# Changing a minibinder at a tryptophan-rich site on a Barstar family protein

A tryptophan projects from one helix of the target, a Barstar family protein from unclassified Cellulosilyticum. Two more tryptophans and several acidic loops complete the site, which a 67-residue minibinder faced with its second and third helices. All structures and changes in binding described here were computed, not measured.

Target sequence, possibly one domain of the protein: MEVKLIKGAVDHSVYNQFNLYKGCDLFNHFCLGVNIEDFLATVNILWPDMIQVGEYVFLVDLFEERGEEAIKAVRKLEEQFQGNKIEVEQWVNSWSVYDYFWDVNDGEYINRDSVLYDDEHMINNFCKIIKYFWEKRAKELFLDKKIVVEWGDEIMGELGLTLVMYQKRE

Starting binder: MAEEILEKIEELMEEAAEEGLSDWKDDRYLRRARKFAERGNAEALEKVYERLLERYENKKAYREKLQ

Computed backbone of the complex, before any changes:
């Protein structure tokens, strides 16, 4: 009889860096600290709605135009990027990583109270997880397309480290 | 106070739209700002304003490099 540990999406060394809720284990950190609405909102980020406009694929959270207005928006972007379809997708499907985690002082609450937001290793793991889920989601939806997720600085004029999703075309 | 900051945010977004620096993604910042204004949270509104200003300055610089 063989026992085999099969790893999940996150490298377990990442969890060792967490300041777990009241010193609990990882499972209890979730059970004691996470509201159901926060969990379901996270699923929307990891497994998002996508919209197809012609051959373009956009993240719904980053593209809210519908019907004829969606077509007009795309044609305007095509004109802006001189017909470069990759750049159209990159312009729409880009979002600054730190805009997922706002540094907001809401009275006595500070949204960024974890030192891990300043940890480059932690932030890179966040990006890797987004890449994993979005590419898997896109592959399930669009078997005939090569949709990739990347991140870096200096993407489409977004501030700082930025995630981008676009379709490779060859 | 909070309403005044919200007005500054809306003016900034109008200026950015006139320069072709805005798109539908900016509505996420506006919706956020409107909620902070309803709560009277001037400090959070200042952070939205500062973030948008930084964002539009960066977008403008990016466009100039493309030209």
């Amino acid at each position: 009889m063989e026992v085999k540990l099969i790893k999940g999406a996150v490298d377990h060394s990442v969890y060792n860096q967490f300041n777990l809720y009241k010193g609990c284990d990882l499972f209890n950190h979730f059970c004691l600290g996470v509201n159901i609405e926060d969990f379901l909102a996270t699923v929307n980020i990891l497994w998002p709605d996508m919209i197809q406009v012609g051959e373009y694929v956009f993240l719904v959270d980053l593209f809210e135009e519908r019907g004829e207005e969606a077509i007009k928006a795309v044609r305007k972007l095509e004109e802006q990027f001189q017909g470069n379809k990759i750049e159209v997708e990159q312009w729409v499907n880009s979002w600054s990583v730190y805009d997922y985690f706002w540094d907001v002082n809401d009275g006595e609450y500070i949204n960024r109270d974890s030192v891990l937001y300043d940890d480059e290793h932690m932030i890179n793991n966040f990006c890797k997880i987004i890449k994993y889920f979005w590419e898997k989601r896109a592959k399930e939806l669009f078997l005939d397309k090569k949709i990739v997720v990347e991140w870096g600085d200096e993407i489409m004029g977004e501030l700082g480290l930025t995630l981008v999703m676009y379709q490779k075309r060859e | 106070m909070a309403e005044e900051i919200l007005e500054k945010i809306e003016e900034l977004m109008e200026e950015a739209a006139e320069e072709g620096l805005s798109d539908w993604k900016d509505d996420r910042y506006l919706r956020r700002a409107r909620k902070f204004a309803e709560r009277g949270n001037a400090e959070a509104l200042e952070k939205v304003y500062e973030r948008l200003l930084e964002r539009y300055e960066n977008k403008k610089a990016y466009r100039e490099k493309l030209q």

## Round 1: E43P

Binder E43, in helix 3, had no steady contact with the target. Proline left computed binding about the same and was not kept. It made no lasting contact either, suggesting that this position contributed little.

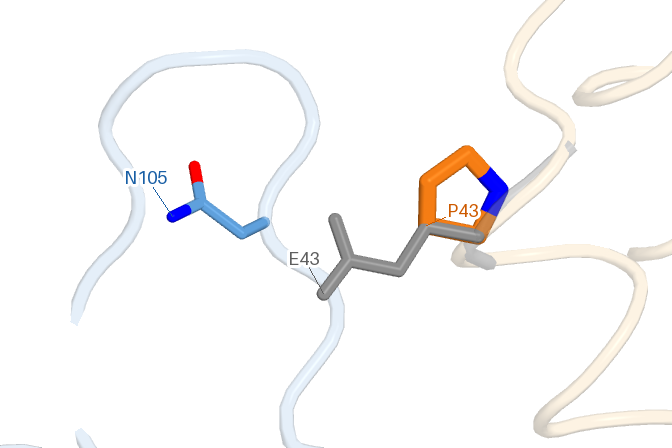
E43P near target N105, with the old side chain gray, the new one orange and target residues blue. Each close-up shows one of several predicted models, with close polar atoms joined by dashes; the discussion ignores those that don't recur across predictions.

## Round 2: D27N

In binder helix 2, D27 lay close to the like charge of target E64. The modelled interaction got stronger, and N27 was carried forward. Asparagine hydrogen-bonded to E64, while binder W24 gained a hydrogen bond to target E65. A neutral amide of similar size probably relieved repulsion from this acidic loop.

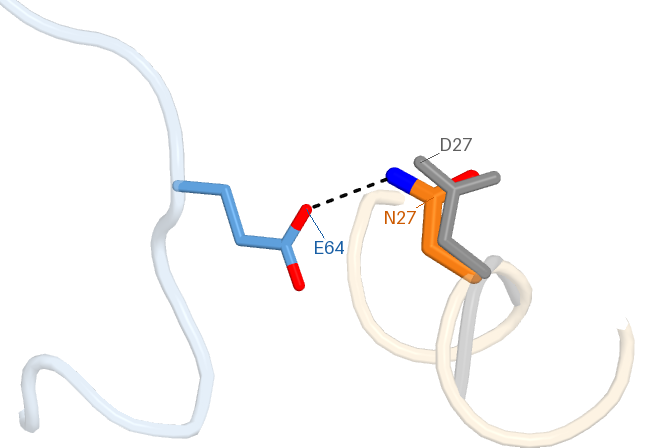
D27N beside target E64.

## Round 3: D23E

Binder loop residue D23 sat near another negative charge, target E158. The longer glutamate ranked about level with the best design so far and was set aside. It packed against and hydrogen-bonded to target W91, but binder W24 lost its bond to target E65, perhaps offsetting the gain.

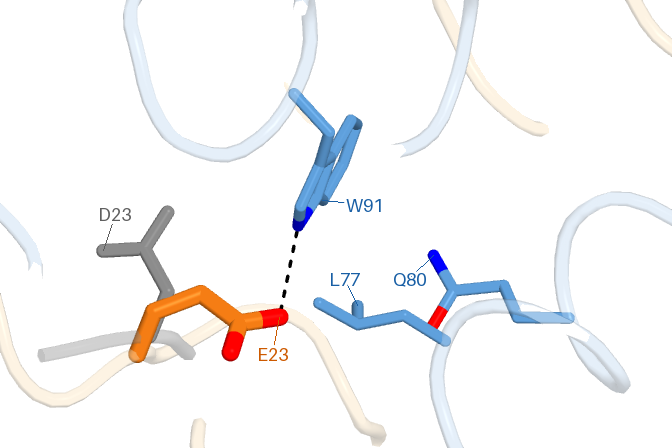
D23E with target L77, Q80 and W91.

## Round 4: Y29R

Binder Y29, in helix 2, rested against target W95, D99 and W102 and hydrogen-bonded to D99. Computed binding went down with arginine, so tyrosine stayed. R29 formed a salt bridge with D99 but lost the packing, and binder R51 lost its own bridge to D99. An added charge apparently could not replace a ring against two tryptophans.

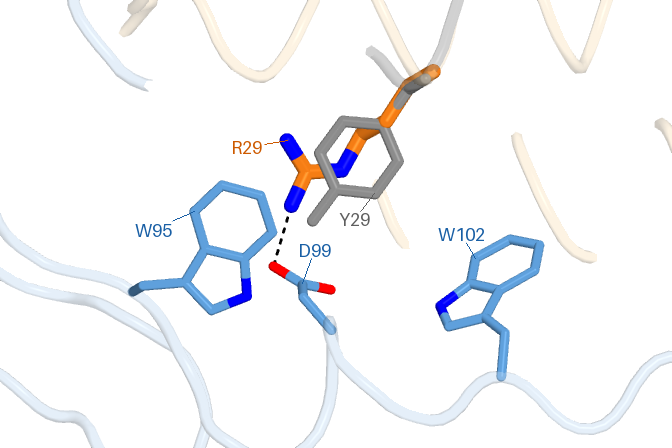
Y29R with target W95, D99 and W102.

## Round 5: R31L+R32P+K59E

In binder helix 2, R31 paired with target E64 and R32 leaned on target W102. In helix 3, K59 packed against target W91 and G157, hydrogen-bonded to the M156 backbone and formed a salt bridge with E158.

The combination was predicted to destabilize the complex greatly and was discarded. L31 lost steady contact, P32 touched target V104, and E59 retained only its packing. Two lost salt bridges and a proline within a helix could all have contributed.

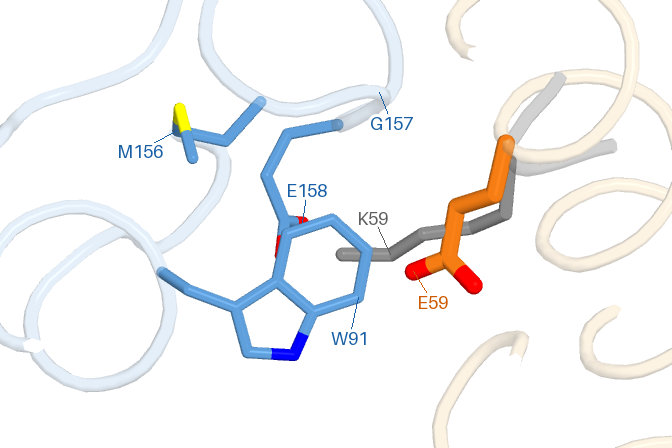
K59E with target W91, M156, G157 and E158.

## Round 6: K25R+E54Q+R55H

Binder K25, in helix 2, packed against target L62 and W95, hydrogen-bonded to S94 and the W91 and S94 backbones, and paired with E158. In helix 3, E54 and R55 touched target L159, with R55 also bridging to E158.

The modelled interaction got weaker, and none was kept. R25 lost W95 and S94, H55 only grazed the target, and Q54 stayed on L159. The losses at either 25 or 55 might explain the decline.

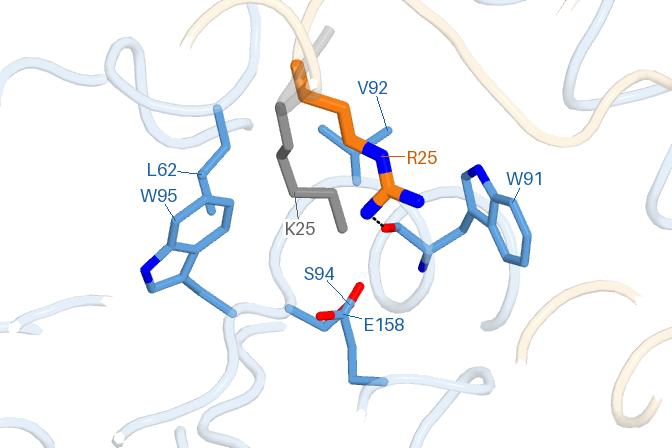
K25R with target L62, W91, V92, S94, W95 and E158.

## Round 7: R28L+A44V+R55K

Binder R28, in helix 2, lay against target W95 and held D61 through packing, a salt bridge and a backbone hydrogen bond. In helix 3, A44 brushed target V104, and R55 contacted E158 and L159.

This variant ranked lower and was dropped. L28 kept only W95, K55 kept only L159, and V44 added nothing. Losing two salt bridges was a plausible cause, though their shares could not be separated.

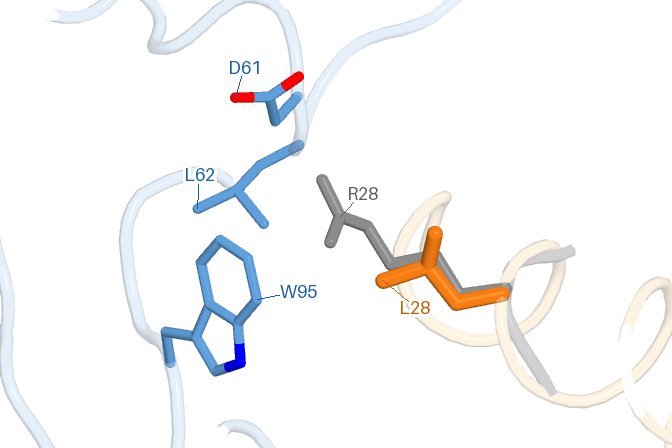
R28L with target D61, L62 and W95.

## Round 8: F36K

In binder helix 2, F36 lay against target N105 and D106. Computed binding hardly moved with lysine, and F36 remained. K36 formed a salt bridge with target D103, but binder Y29 came away from target W102, so gains and losses may have balanced.

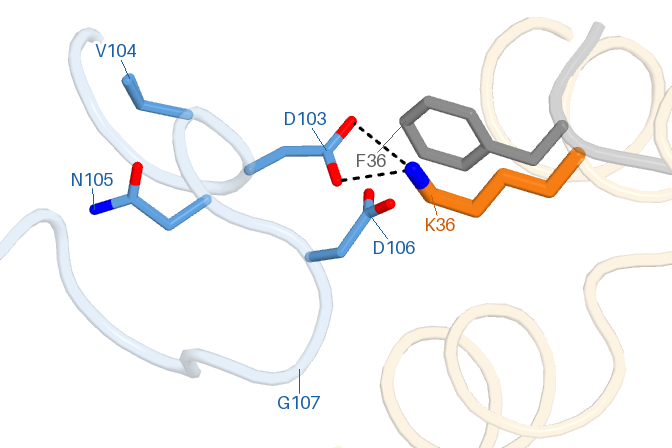
F36K beside the target loop from D103 to G107.

## Round 9: N58L

Binder N58, in helix 3, hydrogen-bonded to the backbone of target G157 and E158 and touched L159. Leucine weakened the modelled interaction and was rejected. It preserved the L159 contact, but its hydrocarbon side chain could not form hydrogen bonds. That loss probably outweighed new packing by binder Y62 and R63.

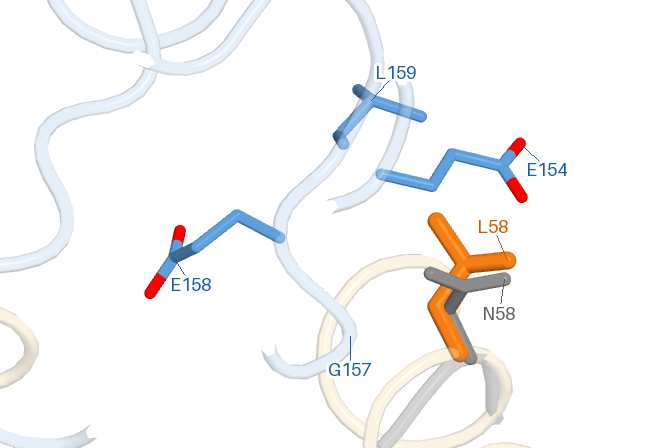
N58L with target E154, G157, E158 and L159.

## Round 10: R32Q+F36L+R51K

Binder R32 touched target W102, and F36 touched N105 and D106. In helix 3, binder R51 paired with target D99 and packed against W102 and L159. The ranking was essentially unchanged, and the set was not adopted. Q32 and L36 both met target V104, while K51 kept D99 and W102, perhaps preserving what mattered most there.

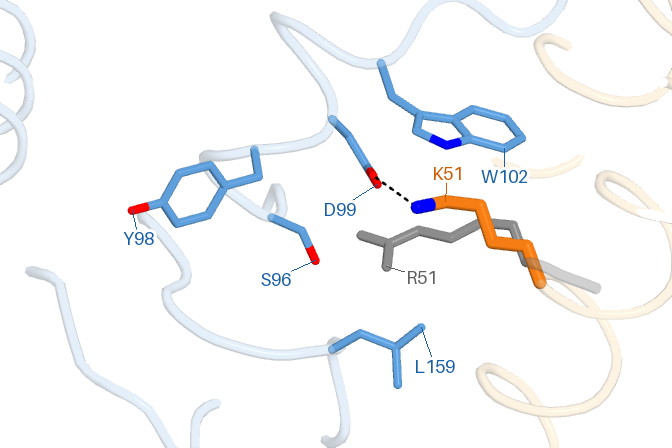
R51K with target S96, Y98, D99, W102 and L159.

## Round 11: W24D+E43K+L66R

Binder W24, in helix 2, packed against target F63, E64, E65, A73 and L77 and hydrogen-bonded to E65. E43 and L66, in helix 3, had no steady target contacts.

Together the changes were predicted to stabilize the complex, and all three joined N27 in the best design so far. D24 hydrogen-bonded to the backbone of target E64 and E65, despite the nearby charge of E65. R66 formed a salt bridge with target E87, and K43 made no steady contact. The new bonds, or a more positive binder facing an acidic site, may have outweighed the lost tryptophan packing and the lost N27 hydrogen bond. No single change could be credited.

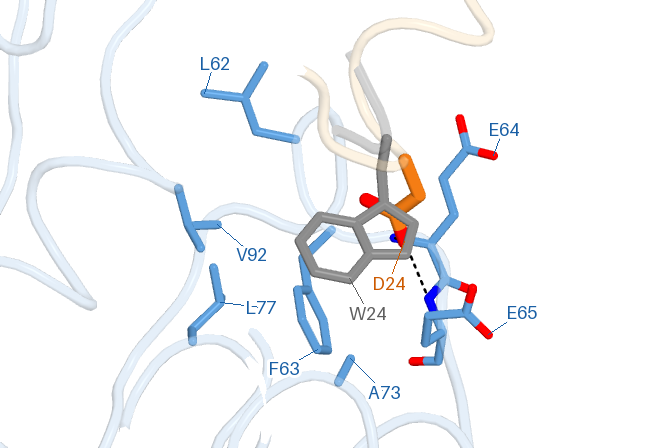
W24D with target L62, F63, E64, E65, A73, L77 and V92.

## Round 12: L21Y+K25Y+Y62F

Binder loop residue L21 grazed target W91. K25 contacted target L62, W91, V92, S94, W95 and E158, while Y62, in binder helix 3, rested on M156 and G157.

Computed binding fell, and the set was abandoned. Y21 made no steady contact, and F62 added target W91. Y25 kept its packing and hydrogen-bonded to target D99, but lacked lysine's hydrogen bonds and salt bridge, a likely though unproven cause.

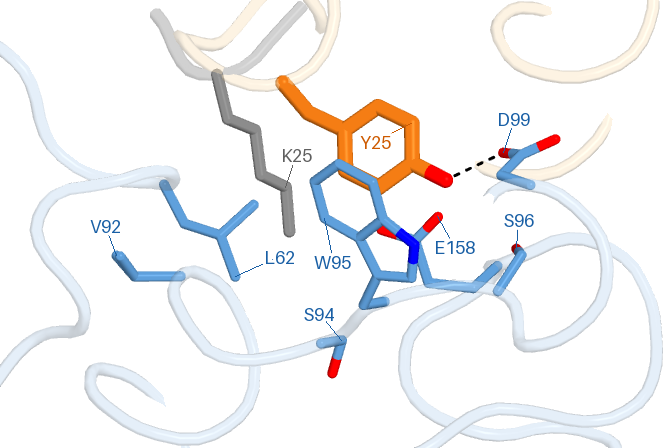
K25Y with target L62, V92, S94, W95, S96, D99 and E158.

## Round 13: K47V

In binder helix 3, K47 packed against target V104 and Y109. Valine ranked about the same and was not retained. It touched V104 alone, suggesting that neither the charge nor the reach to Y109 was essential.

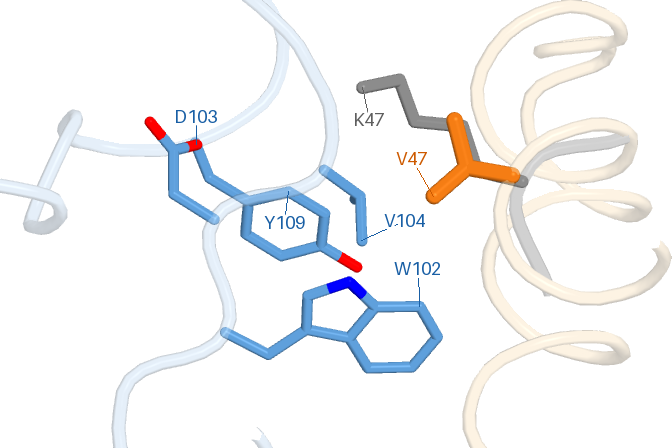
K47V with target W102, D103, V104 and Y109.

## Round 14: K59E

Binder K59 still lay against target W91 and G157, bonded to the M156 backbone and paired with E158. This change alone sent computed binding down sharply, so lysine stayed. The variant could not be placed reliably on the target, leaving its contacts unknown. Reversing the charge probably turned attraction to E158 into repulsion, which may also explain part of round 5.

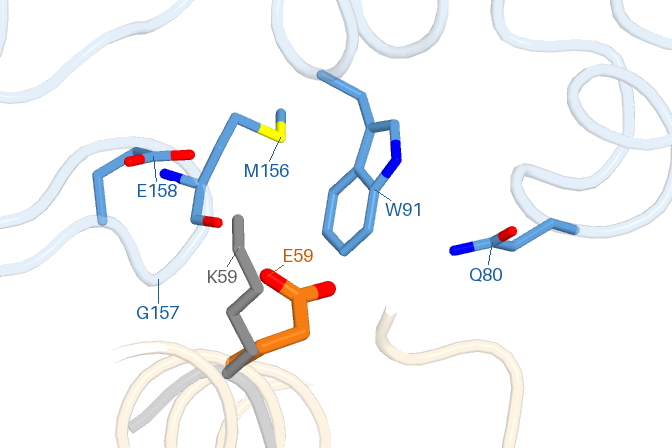
K59E laid onto the earlier design's pose, with target Q80, W91, M156, G157 and E158.

## Round 15: R32L

Binder R32 rested on target W102. Leucine made little difference to the modelled interaction and was left out. L32 touched target V104 instead, while other binder residues traded contacts. As in round 10, arginine seemed dispensable here.

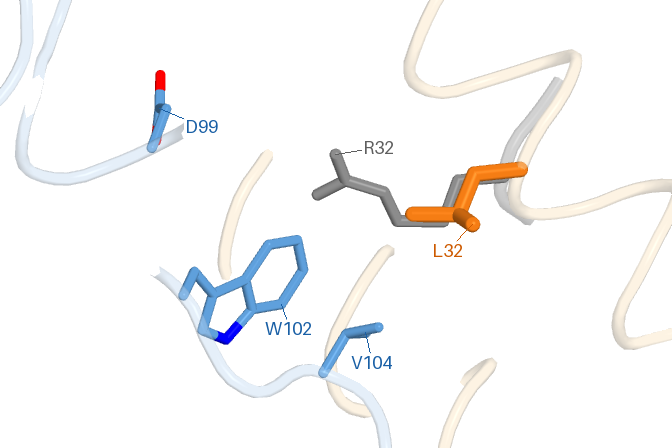
R32L with target D99, W102 and V104.

## Round 16: L21V+Y29R+A44G

Binder L21 and A44 lightly touched target W91 and V104, respectively, while Y29 contacted W95, D99 and W102. The variant ranked far lower and was discarded. V21 and G44 made only glancing contacts, and R29 again had just the D99 salt bridge. Losing the ring probably hurt as in round 4, and glycine may also have loosened helix 3.

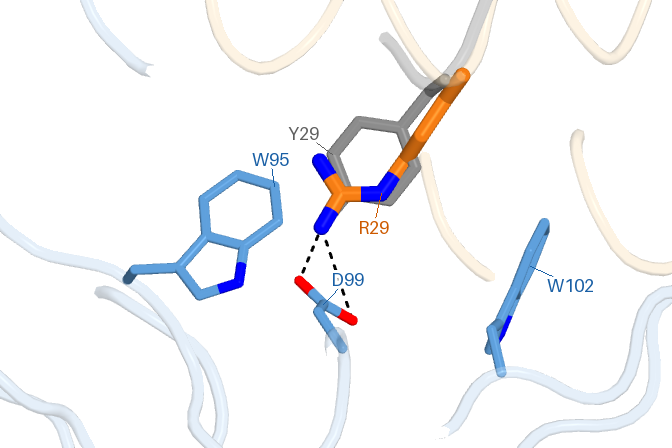
Y29R with target W95, D99 and W102.

## Round 17: R63M

Binder R63, in helix 3, had no steady target contact. With methionine, computed binding went up, and the change was kept. M63 packed against target F81 and W91, while binder R66 gained packing on F81 and hydrogen bonds to its backbone and to Q82. The flexible, nonpolar side chain probably suited the two aromatic rings and helped seat the end of the helix.

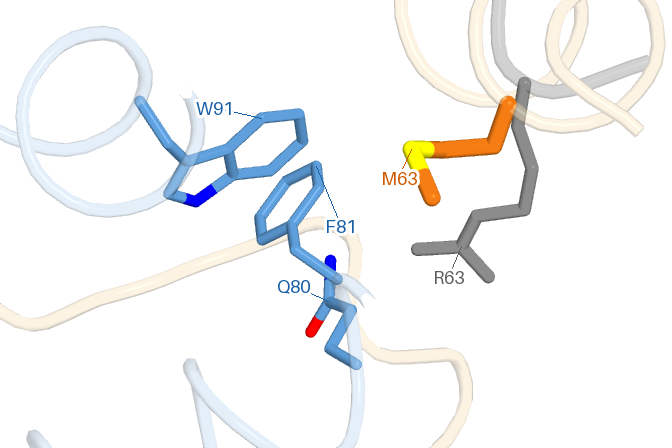
R63M with target Q80, F81 and W91.

## The resulting design

The best design overall carried W24D+D27N+E43K+R63M+L66R. It ranked far higher than the start, and its interface was predicted with confidence.

Final binder: MAEEILEKIEELMEEAAEEGLSDDKDNRYLRRARKFAERGNAKALEKVYERLLERYENKKAYMEKRQ

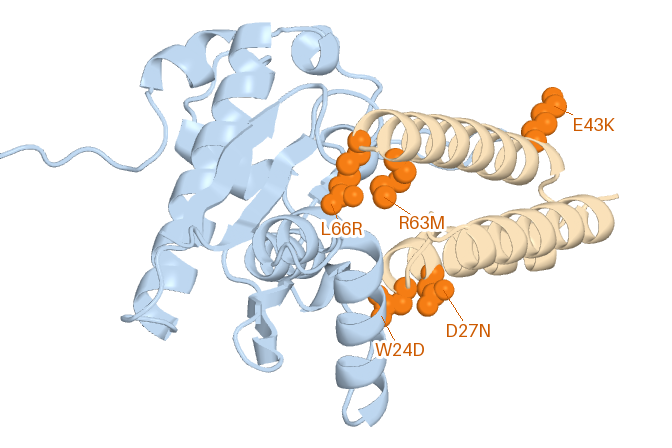
The final complex, with the target pale blue, the binder pale orange and side chains that differ from the start as orange spheres.

## What the target wants

The predictions favored nonpolar surfaces against the target's aromatic rings: binder Y29 on W95 and W102, and M63 on F81 and W91. At the target's 156–159 loop, they favored binder K59 pairing with E158 and N58 hydrogen-bonding to the backbone. Beside target E64, neutral asparagine suited binder position 27 better than aspartate.

Evidence from combined changes also supported keeping binder K25, R28 and R55 near the target's acids, and including D24 against the loop backbone and R66 opposite target E87. Binder positions 23, 32, 36, 43 and 47 accepted some substitution, as did 51 with its positive charge preserved.

The models argued against an acid at binder position 59, a purely hydrophobic side chain at 58, and trading the ring at 29 for a salt bridge.